# Editing a nanobody against a PhnB-like protein

The target is a bacterial PhnB-like domain-containing protein: MTIEFEVEGQKFTALNGGPQFKFTESISFVVNCGTQEEVDYFWDKLTADGGQESQCGWLKDKFGLSWQIVPTVLIDMLHDKDSRKSEHVMQAMLQMQKIDIKKLKAAYAGK

The starting nanobody, numbered sequentially along its chain, is: EVQLVESGGGLVQAGESLRLSCAASGSILSKFPTGWYRQPPGKQREGVAAIFRDGSTDYAESVKGRFAISKANAKNTVYLQMNSLRPEDTAVYYCKVDIATLEYWGQGTQVTVSS

Predicted structure:
């Protein structure tokens, strides 16, 4: 059995191979978000109805499929040439499940 | 900054074993997918083994049954146990971690297997 679904205007086809075939974290989908509202929206929607939150922006949906909900500002901050700022951001992210942009910005600023 | 340090490489004879280690600061190796790659002389870098956040693993066909990837979360270290080494396993071995879709690589450790 296959199903077709769409995320952010991209179409995907999923194959249901039955319960003896399980998703692992070797495959994950990345959702790039511009705002905290987008992060919150996808986090809530994808963890609903039996999904599971995980660390550092990862989650599993109710089908066991792995997702990373990533604000684009996190990627920019981790690329910063100032290694002190990028390290502060890394350490803040390591303490999160859902990514909190305000906390990332505070860590980036040295707070 | 993320720094990955590989160790455990060296010169061995065919049929012998080596264990490679990849150490990082912080808790990053327990929280993100980590893998071993190798670059044989004159060839492109290729995947060898991966370990994922949920503990699942994947291996290149050429090393299945001989190599085993594992991690020690308390030590923030990932290992590659390499058994029954062959001359074709000769390569520079690299550790990689994927963090927020970014790739972080170590400097590599040389493994040379003589016949």
């Amino acid at each position: 059995m296959t199903i077709e679904f769409e995320v952010e205007g991209q179409k995907f086809t999923a194959l249901n191979g039955g319960p003896q075939f399980k998703f692992t974290e070797s495959i994950s989908f990345v959702v790039n978000c511009g705002t905290q509202e987008e992060v919150d929206y996808f986090w809530d929607k994808l963890t609903a109805d039996g999904g599971q939150e995980s660390q550092c922006g990862w989650l599993k949906d109710k089908f066991g499929l792995s997702w990373q909900i990533v604000p684009t500002v996190l990627i920019d901050m981790l690329h910063d040439k100032d290694s002190r700022k990028s390290e502060h951001v890394m350490q803040a992210m390591l303490q999160m499940q859902k990514i909190d942009i305000k906390k990332l910005k505070a860590a980036y600023a040295g707070k | 900054e993320v720094q990955l340090v590989e160790s455990g490489g060296g010169l061995v004879q065919a049929g012998e074993s080596l264990r490679l280690s990849c150490a990082a600061s912080g808790s990053i190796l327990s929280k993100f997918p980590t893998g071993w790659y190798r670059q044989p002389p004159g060839k492109q870098r290729e995947g060898v083994a991966a370990i994922f956040r949920d503990g699942s693993t994947d291996y290149a066909e050429s090393v299945k049954g001989r190599f085993a990837i594992s991690k020690a979360n308390a030590k923030n270290t990932v290992y590659l146990q390499m058994n029954s080494l062959r001359p074709e396993d000769t390569a520079v071995y690299y550790c990689k971690v994927d963090i927020a879709t970014l790739e972080y690589w170590g400097q590599g450790t040389q493994v040379t297997v003589s016949s």

All structures and binding effects here are model predictions, so experiments might show something different.

## CDR2 at the target's E25 loop

Is binding gained or reduced with I28L+D54N? Reduced, the model predicts, so the starting design remains the incumbent, the best so far. The binder's D54 forms a salt bridge with target K60 and a hydrogen bond to the backbone of target E25. Neutral N54 loses both, which may cost more than it saves by removing a negative charge beside E25. In CDR1, L28 keeps the contact with target L94 and adds M90.

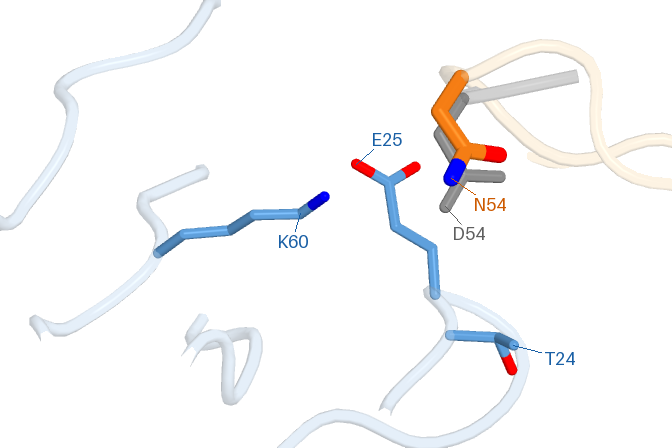
D54N near target T24, E25 and K60, with the old side chain gray, the new one orange and the target's residues blue. Here and below, any dashes link polar atoms that lie close in one sampled model; the text follows the consensus of the predictions, so the two can differ.

## CDR3 and the target's strands

Does the binder bind the target better with S56T+A100H? Yes, it is predicted to, and this design becomes the incumbent. The binder's small A100 rests against target L74, whereas H100 hydrogen-bonds to target Q68 and the backbone of target C56 while touching V70. A ring that can both pack and hydrogen-bond seems to suit this partly polar spot. The binder's T56 meets target T24 just as serine does, though it may share in the gain.

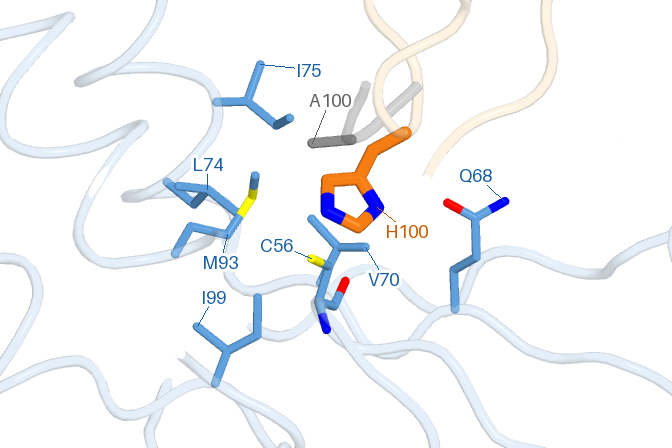
A100H among target C56, Q68, V70 and L74.

Would S27P+P33A+R53Y disrupt binding to the target? Yes, predicted binding is badly disrupted. The binder's P33 lies against the aromatic ring of target W58, and the smaller A33 loses that contact. Y53 still touches W58, but gives up arginine's salt bridge to target E25 and hydrogen bond to target S54. New contacts, from Y53 to target S66 and from P27 to target L94, apparently cannot compensate.

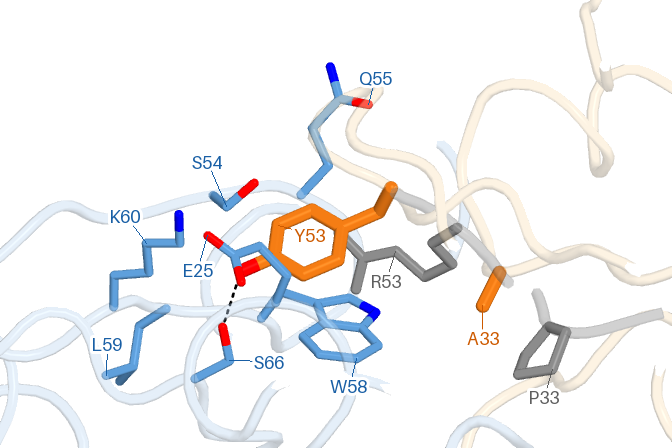
R53Y and P33A beside target E25, S54, W58 and S66.

Is binding gained or reduced with F32V+D54E+H100S? Sharply reduced in the model, which finds no reliable placement for the binder, so any explanation rests on the old contacts. V32 offers less surface than phenylalanine to target C56 and M93, and S100 is probably too short to make histidine's hydrogen bonds. E54 keeps its charge but carries it farther out, perhaps spoiling the fit at target E25.

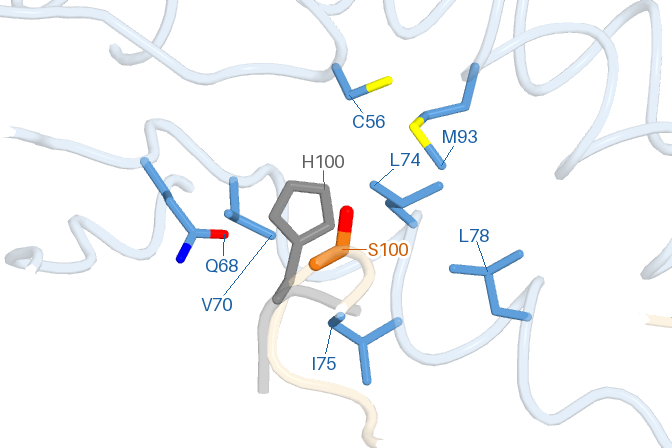
H100S with target C56, Q68 and V70.

## The hydrophobic patch at target M90 and M93

Does the binder bind better with F32M+I99V? Yes, computed binding improves, and both edits carry forward. The edited residues keep their partners: M32 touches target C56 and M93, and V99 touches target M90. The additions are nearby, where the binder's I28 reaches M90 and its K31 settles against target L94. A flexible methionine and a smaller valine may let these loops sit more snugly on the helix.

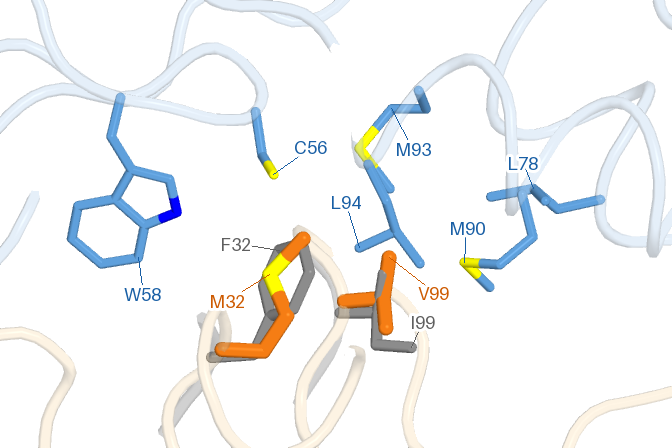
F32M and I99V against target C56, M90, M93 and L94.

## Target S26 and the helix around L78

Would R53H+D58L+L102I disrupt binding? No, it enhances predicted binding, and all three edits join the incumbent. The binder's D58 has no lasting partner, while L58 rests against target S26. H53 gives up arginine's salt bridge with target E25, but bonds to that residue through its own backbone and touches target Q55. Next door, D54 regains a salt bridge to target K60. I102 covers target I75, L78 and H79 as leucine does. No single edit can claim the improvement.

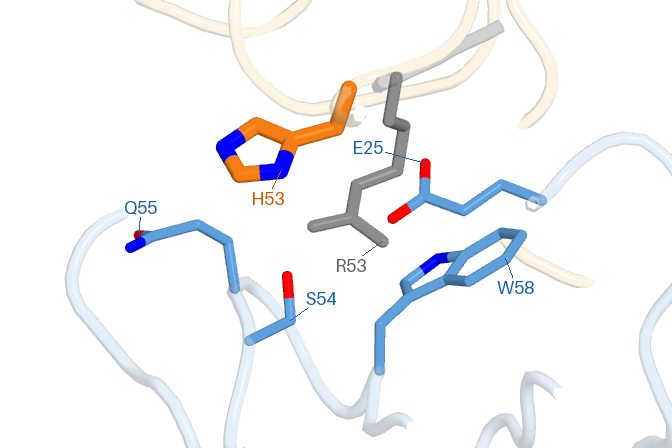
R53H near target E25, S54, Q55 and W58.

Is binding gained or reduced with L58I+I102W? Greatly reduced, by the model's estimate. The binder's W102 touches only target H79, losing isoleucine's contacts with I75 and L78. Its broad, rigid ring may be too large to nestle among these helical side chains. Meanwhile I58, which branches closer to the backbone than leucine, only grazes target S26.

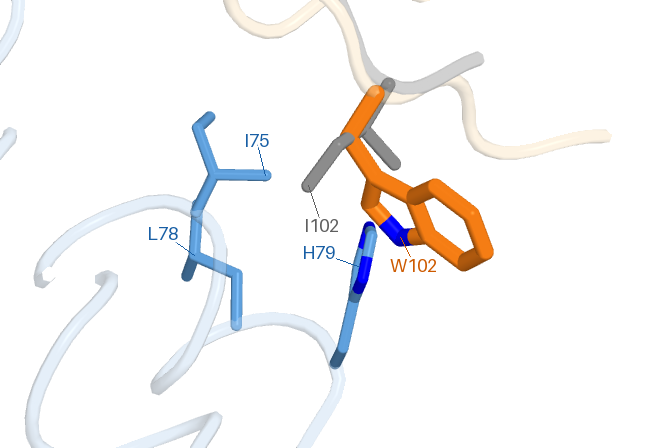
I102W beside target I75, L78 and H79.

Does the nanobody hold the target better with S27G+L58N+V99A? No, the prediction is far worse. The binder's V99 sits against target M90 and M93, but A99 hardly reaches M90, suggesting a limit to how far this side chain can shrink. Polar N58 lets most of the contact with target S26 go. G27 has little contact to lose, though glycine could loosen CDR1.

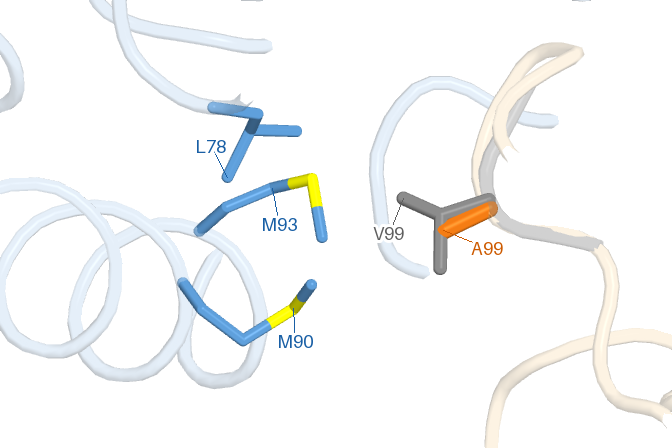
V99A with target L78, M90 and M93.

## The CDR loops across target W58, V70 and L94

Would P33L+F52L+D54Y disrupt binding to the target? Yes, severely in the model, which cannot settle on a bound arrangement. In the incumbent, P33 meets target W58, F52 lies across target E25 and S26, and D54 bonds to target E25 and K60. The edits alter this whole cluster at once, removing one aromatic ring and putting another in place of a small acid. Which change matters most is unclear.

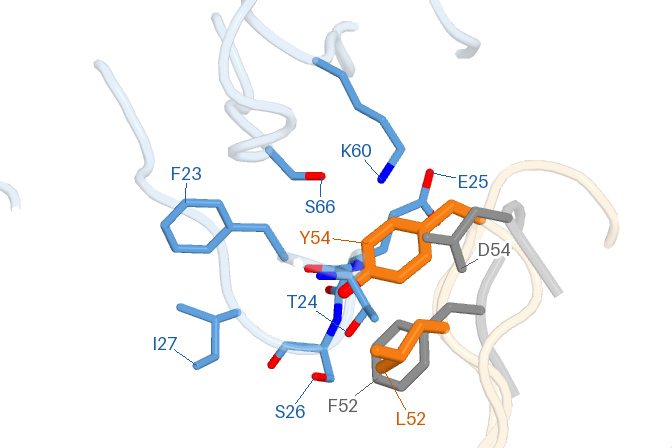
D54Y and F52L, with the variant laid onto the earlier design's pose, near target E25, S26 and K60.

Is binding gained or reduced with I28P+Y104L? Predicted binding is much reduced. The binder's I28 and Y104 both lean on target M90. After the edits, P28 retains only target L94, and L104 merely brushes M90. Thinning the packing around this methionine from two loops is a plausible cause, and proline may also bend CDR1 unfavorably.

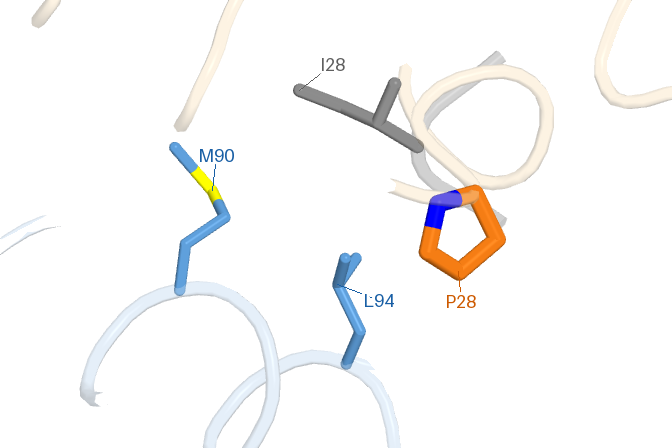
I28P next to target M90 and L94.

Does the binder bind better with T56L+H100A? No, it is expected to bind far worse. Back at alanine, binder position 100 touches target V70 but cannot make histidine's hydrogen bonds to target C56 and Q68. L56 leaves target T24, the binder shifts, and the backbones of its H53 and D54 lose their bonds to target E25. This fits an important role for H100, although positions 56 and 100 again change together.

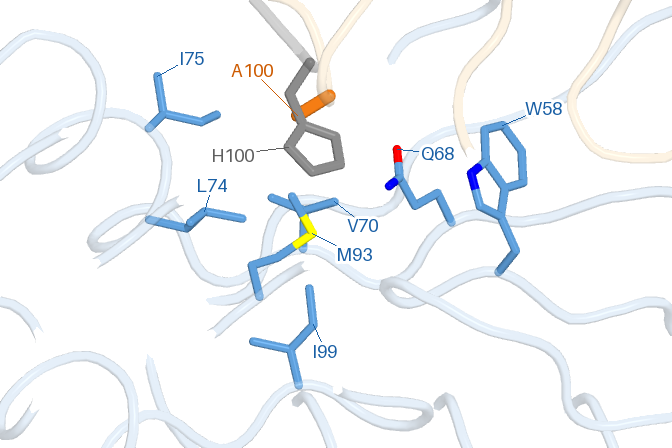
H100A among target W58, Q68, V70 and L74.

Would S27G+P33I disrupt binding? Yes, modelled binding falls steeply. The binder's I33 still touches target W58, but the nanobody moves on the target. Its F52 comes away from target E25, and H53 and D54 lose their backbone bonds to the same residue. Proline's compact ring may help align CDR2 with that loop, though added flexibility from G27 could also contribute.

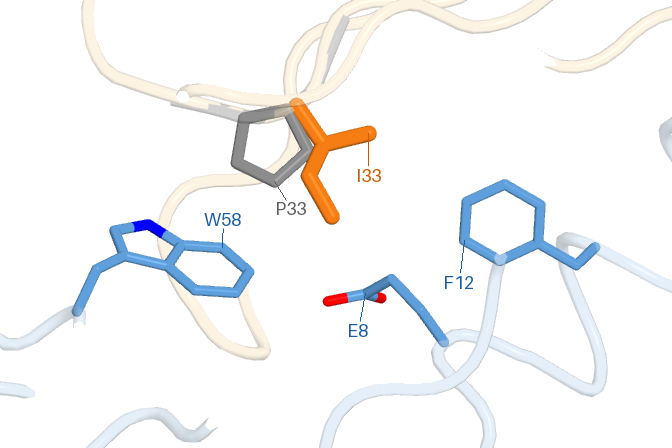
P33I, with the old binder laid onto the new pose, near target E8, F12 and W58.

Is binding gained or reduced with P33I+H53L? Heavily reduced, according to the prediction. Both new side chains press against target E25 and W58, while the binder's D54 loses its packing against E25 and its hydrogen bond to that residue's backbone. Nonpolar bulk beside a glutamate appears a poor trade for a well-placed polar contact. Elsewhere, the binder's I28 slips off target L94.

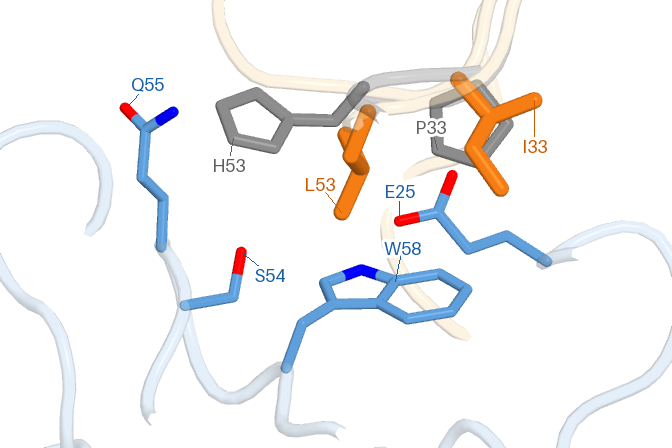
H53L and P33I beside target E25, Q55 and W58.

Does the binder bind the target better with K31F+H100V? No, computed binding is worse. V100 finds hydrophobic company in target V30, V70 and I75, but forfeits the hydrogen bonds to target C56 and Q68. F31 touches target Q55 and C56, yet loses lysine's bond to the backbone of target L94. Both edits exchange hydrogen bonds for nonpolar contact, which seems not to repay the loss.

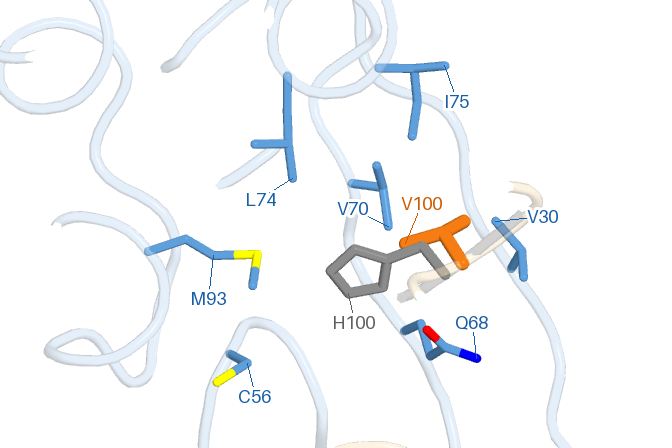
H100V among target V30, Q68, V70 and I75.

## The target's helices and its T24–S26 loop

Would I28L+L58M disrupt binding? No, predicted binding looks undisturbed, and with no clear gain the incumbent stays. The binder's M58 takes over leucine's contact with target S26, while L28 keeps target L94 and loses M90. Both positions seem to accept these similar hydrophobic residues. That also hints that D54N is the costlier edit in the first step, although the surrounding sequence differs.

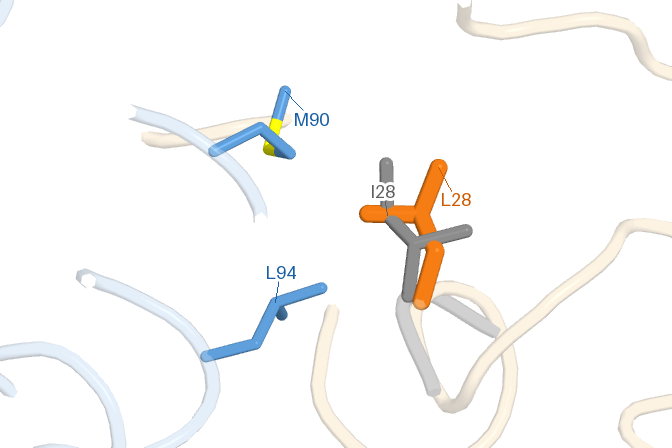
I28L next to target M90 and L94.

Is binding gained or reduced with L58Y+Y104F? Reduced, in the model. The binder's F104 lacks tyrosine's hydroxyl but keeps its ring against target M90. Y58 loses target S26 and finds no stable replacement, and the backbone bonds from H53 and D54 to target E25 disappear. The contacts point toward a poor fit for the ring at 58, without ruling out a role for the missing hydroxyl.

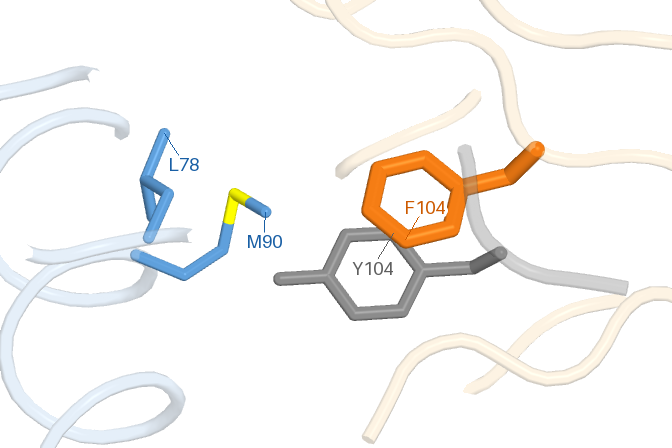
Y104F near target L78 and M90.

Does the nanobody bind better with D54K+I102L? No, it is predicted to bind worse. L102 touches the same target residues as isoleucine: I75, L78 and H79. A positive charge at binder position 54 might look attractive beside target E25, but K54 forms no salt bridge there. It also loses aspartate's hydrogen bonds to E25 and its pairing with target K60, the likelier source of the decline.

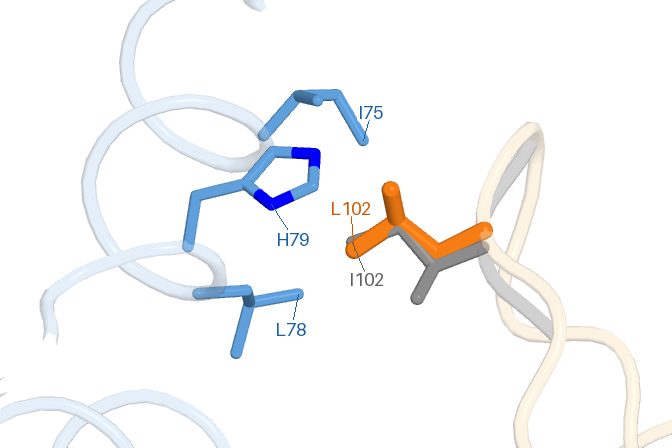
I102L against target I75, L78 and H79.

Would D54R+Y104L disrupt binding to the target? Yes, the model predicts a large loss. The binder's R54 reaches out to hydrogen-bond with target Q52 and the backbone of E53, but drops aspartate's bonds to target E25 and brings a positive charge close to target K60. A salt bridge thus becomes a likely repulsion, while L104 again makes scant contact with target M90.

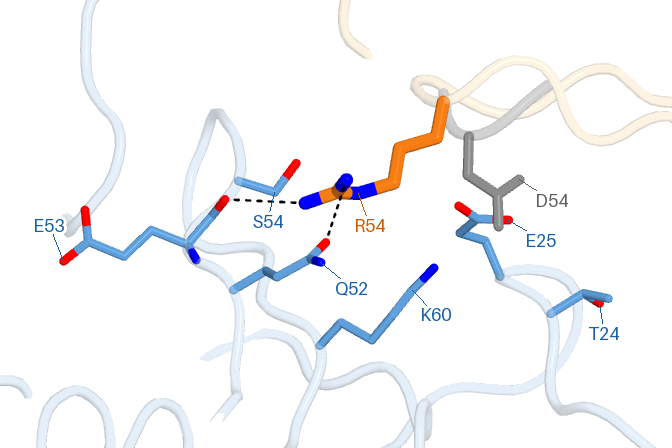
D54R among target E25, Q52, E53 and K60.

## The whole interface

The best design overall is the incumbent from the sixth step, carrying F32M+R53H+S56T+D58L+I99V+A100H+L102I. It is predicted to bind far better than the start, and its interface is modelled with confidence.

Its sequence is: EVQLVESGGGLVQAGESLRLSCAASGSILSKMPTGWYRQPPGKQREGVAAIFHDGTTLYAESVKGRFAISKANAKNTVYLQMNSLRPEDTAVYYCKVDVHTIEYWGQGTQVTVSS

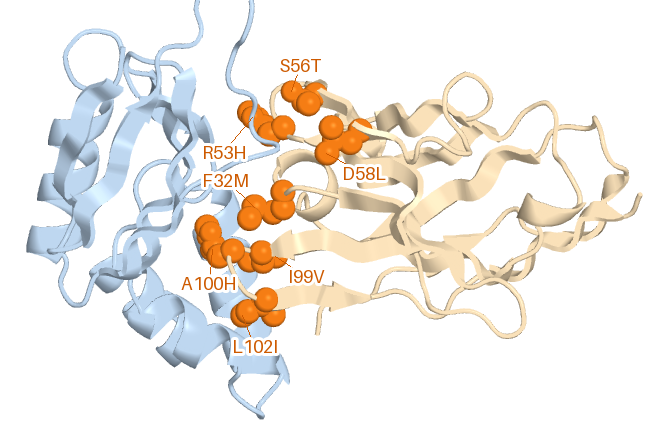
The whole final complex, with the target pale blue, the binder pale orange and the side chains that differ from the start as orange spheres.

Every step combines edits, so the preferences at single positions are inferences. Along the target's helices, the predictions favor medium-sized hydrophobic side chains on the binder: isoleucine or leucine at 28 for target L94, valine at 99 for M90 and M93, and isoleucine at 102 for I75, L78 and H79. They also favor keeping the binder's Y104 against target M90, its M32 against target C56, and its K31 bonded to the backbone of target L94.

Across the strands and loops, the predictions favor precise polar contacts. The binder's H100 bonds to target C56 and Q68, and its short, acidic D54 links target K60 with the backbone of E25. Binder P33 belongs against target W58, with F52, H53 and T56 lining the target's T24–S26 loop and leucine or methionine at 58 reaching S26.

The designs predicted to fare worse show what to avoid: replacing the binder's P33, D54 or H100, shrinking position 99 to alanine, removing the ring at 104, or putting a large aromatic at 58 or 102. In these models, extra hydrophobic contact does not make up for lost hydrogen bonds to the target's E25, C56 and Q68.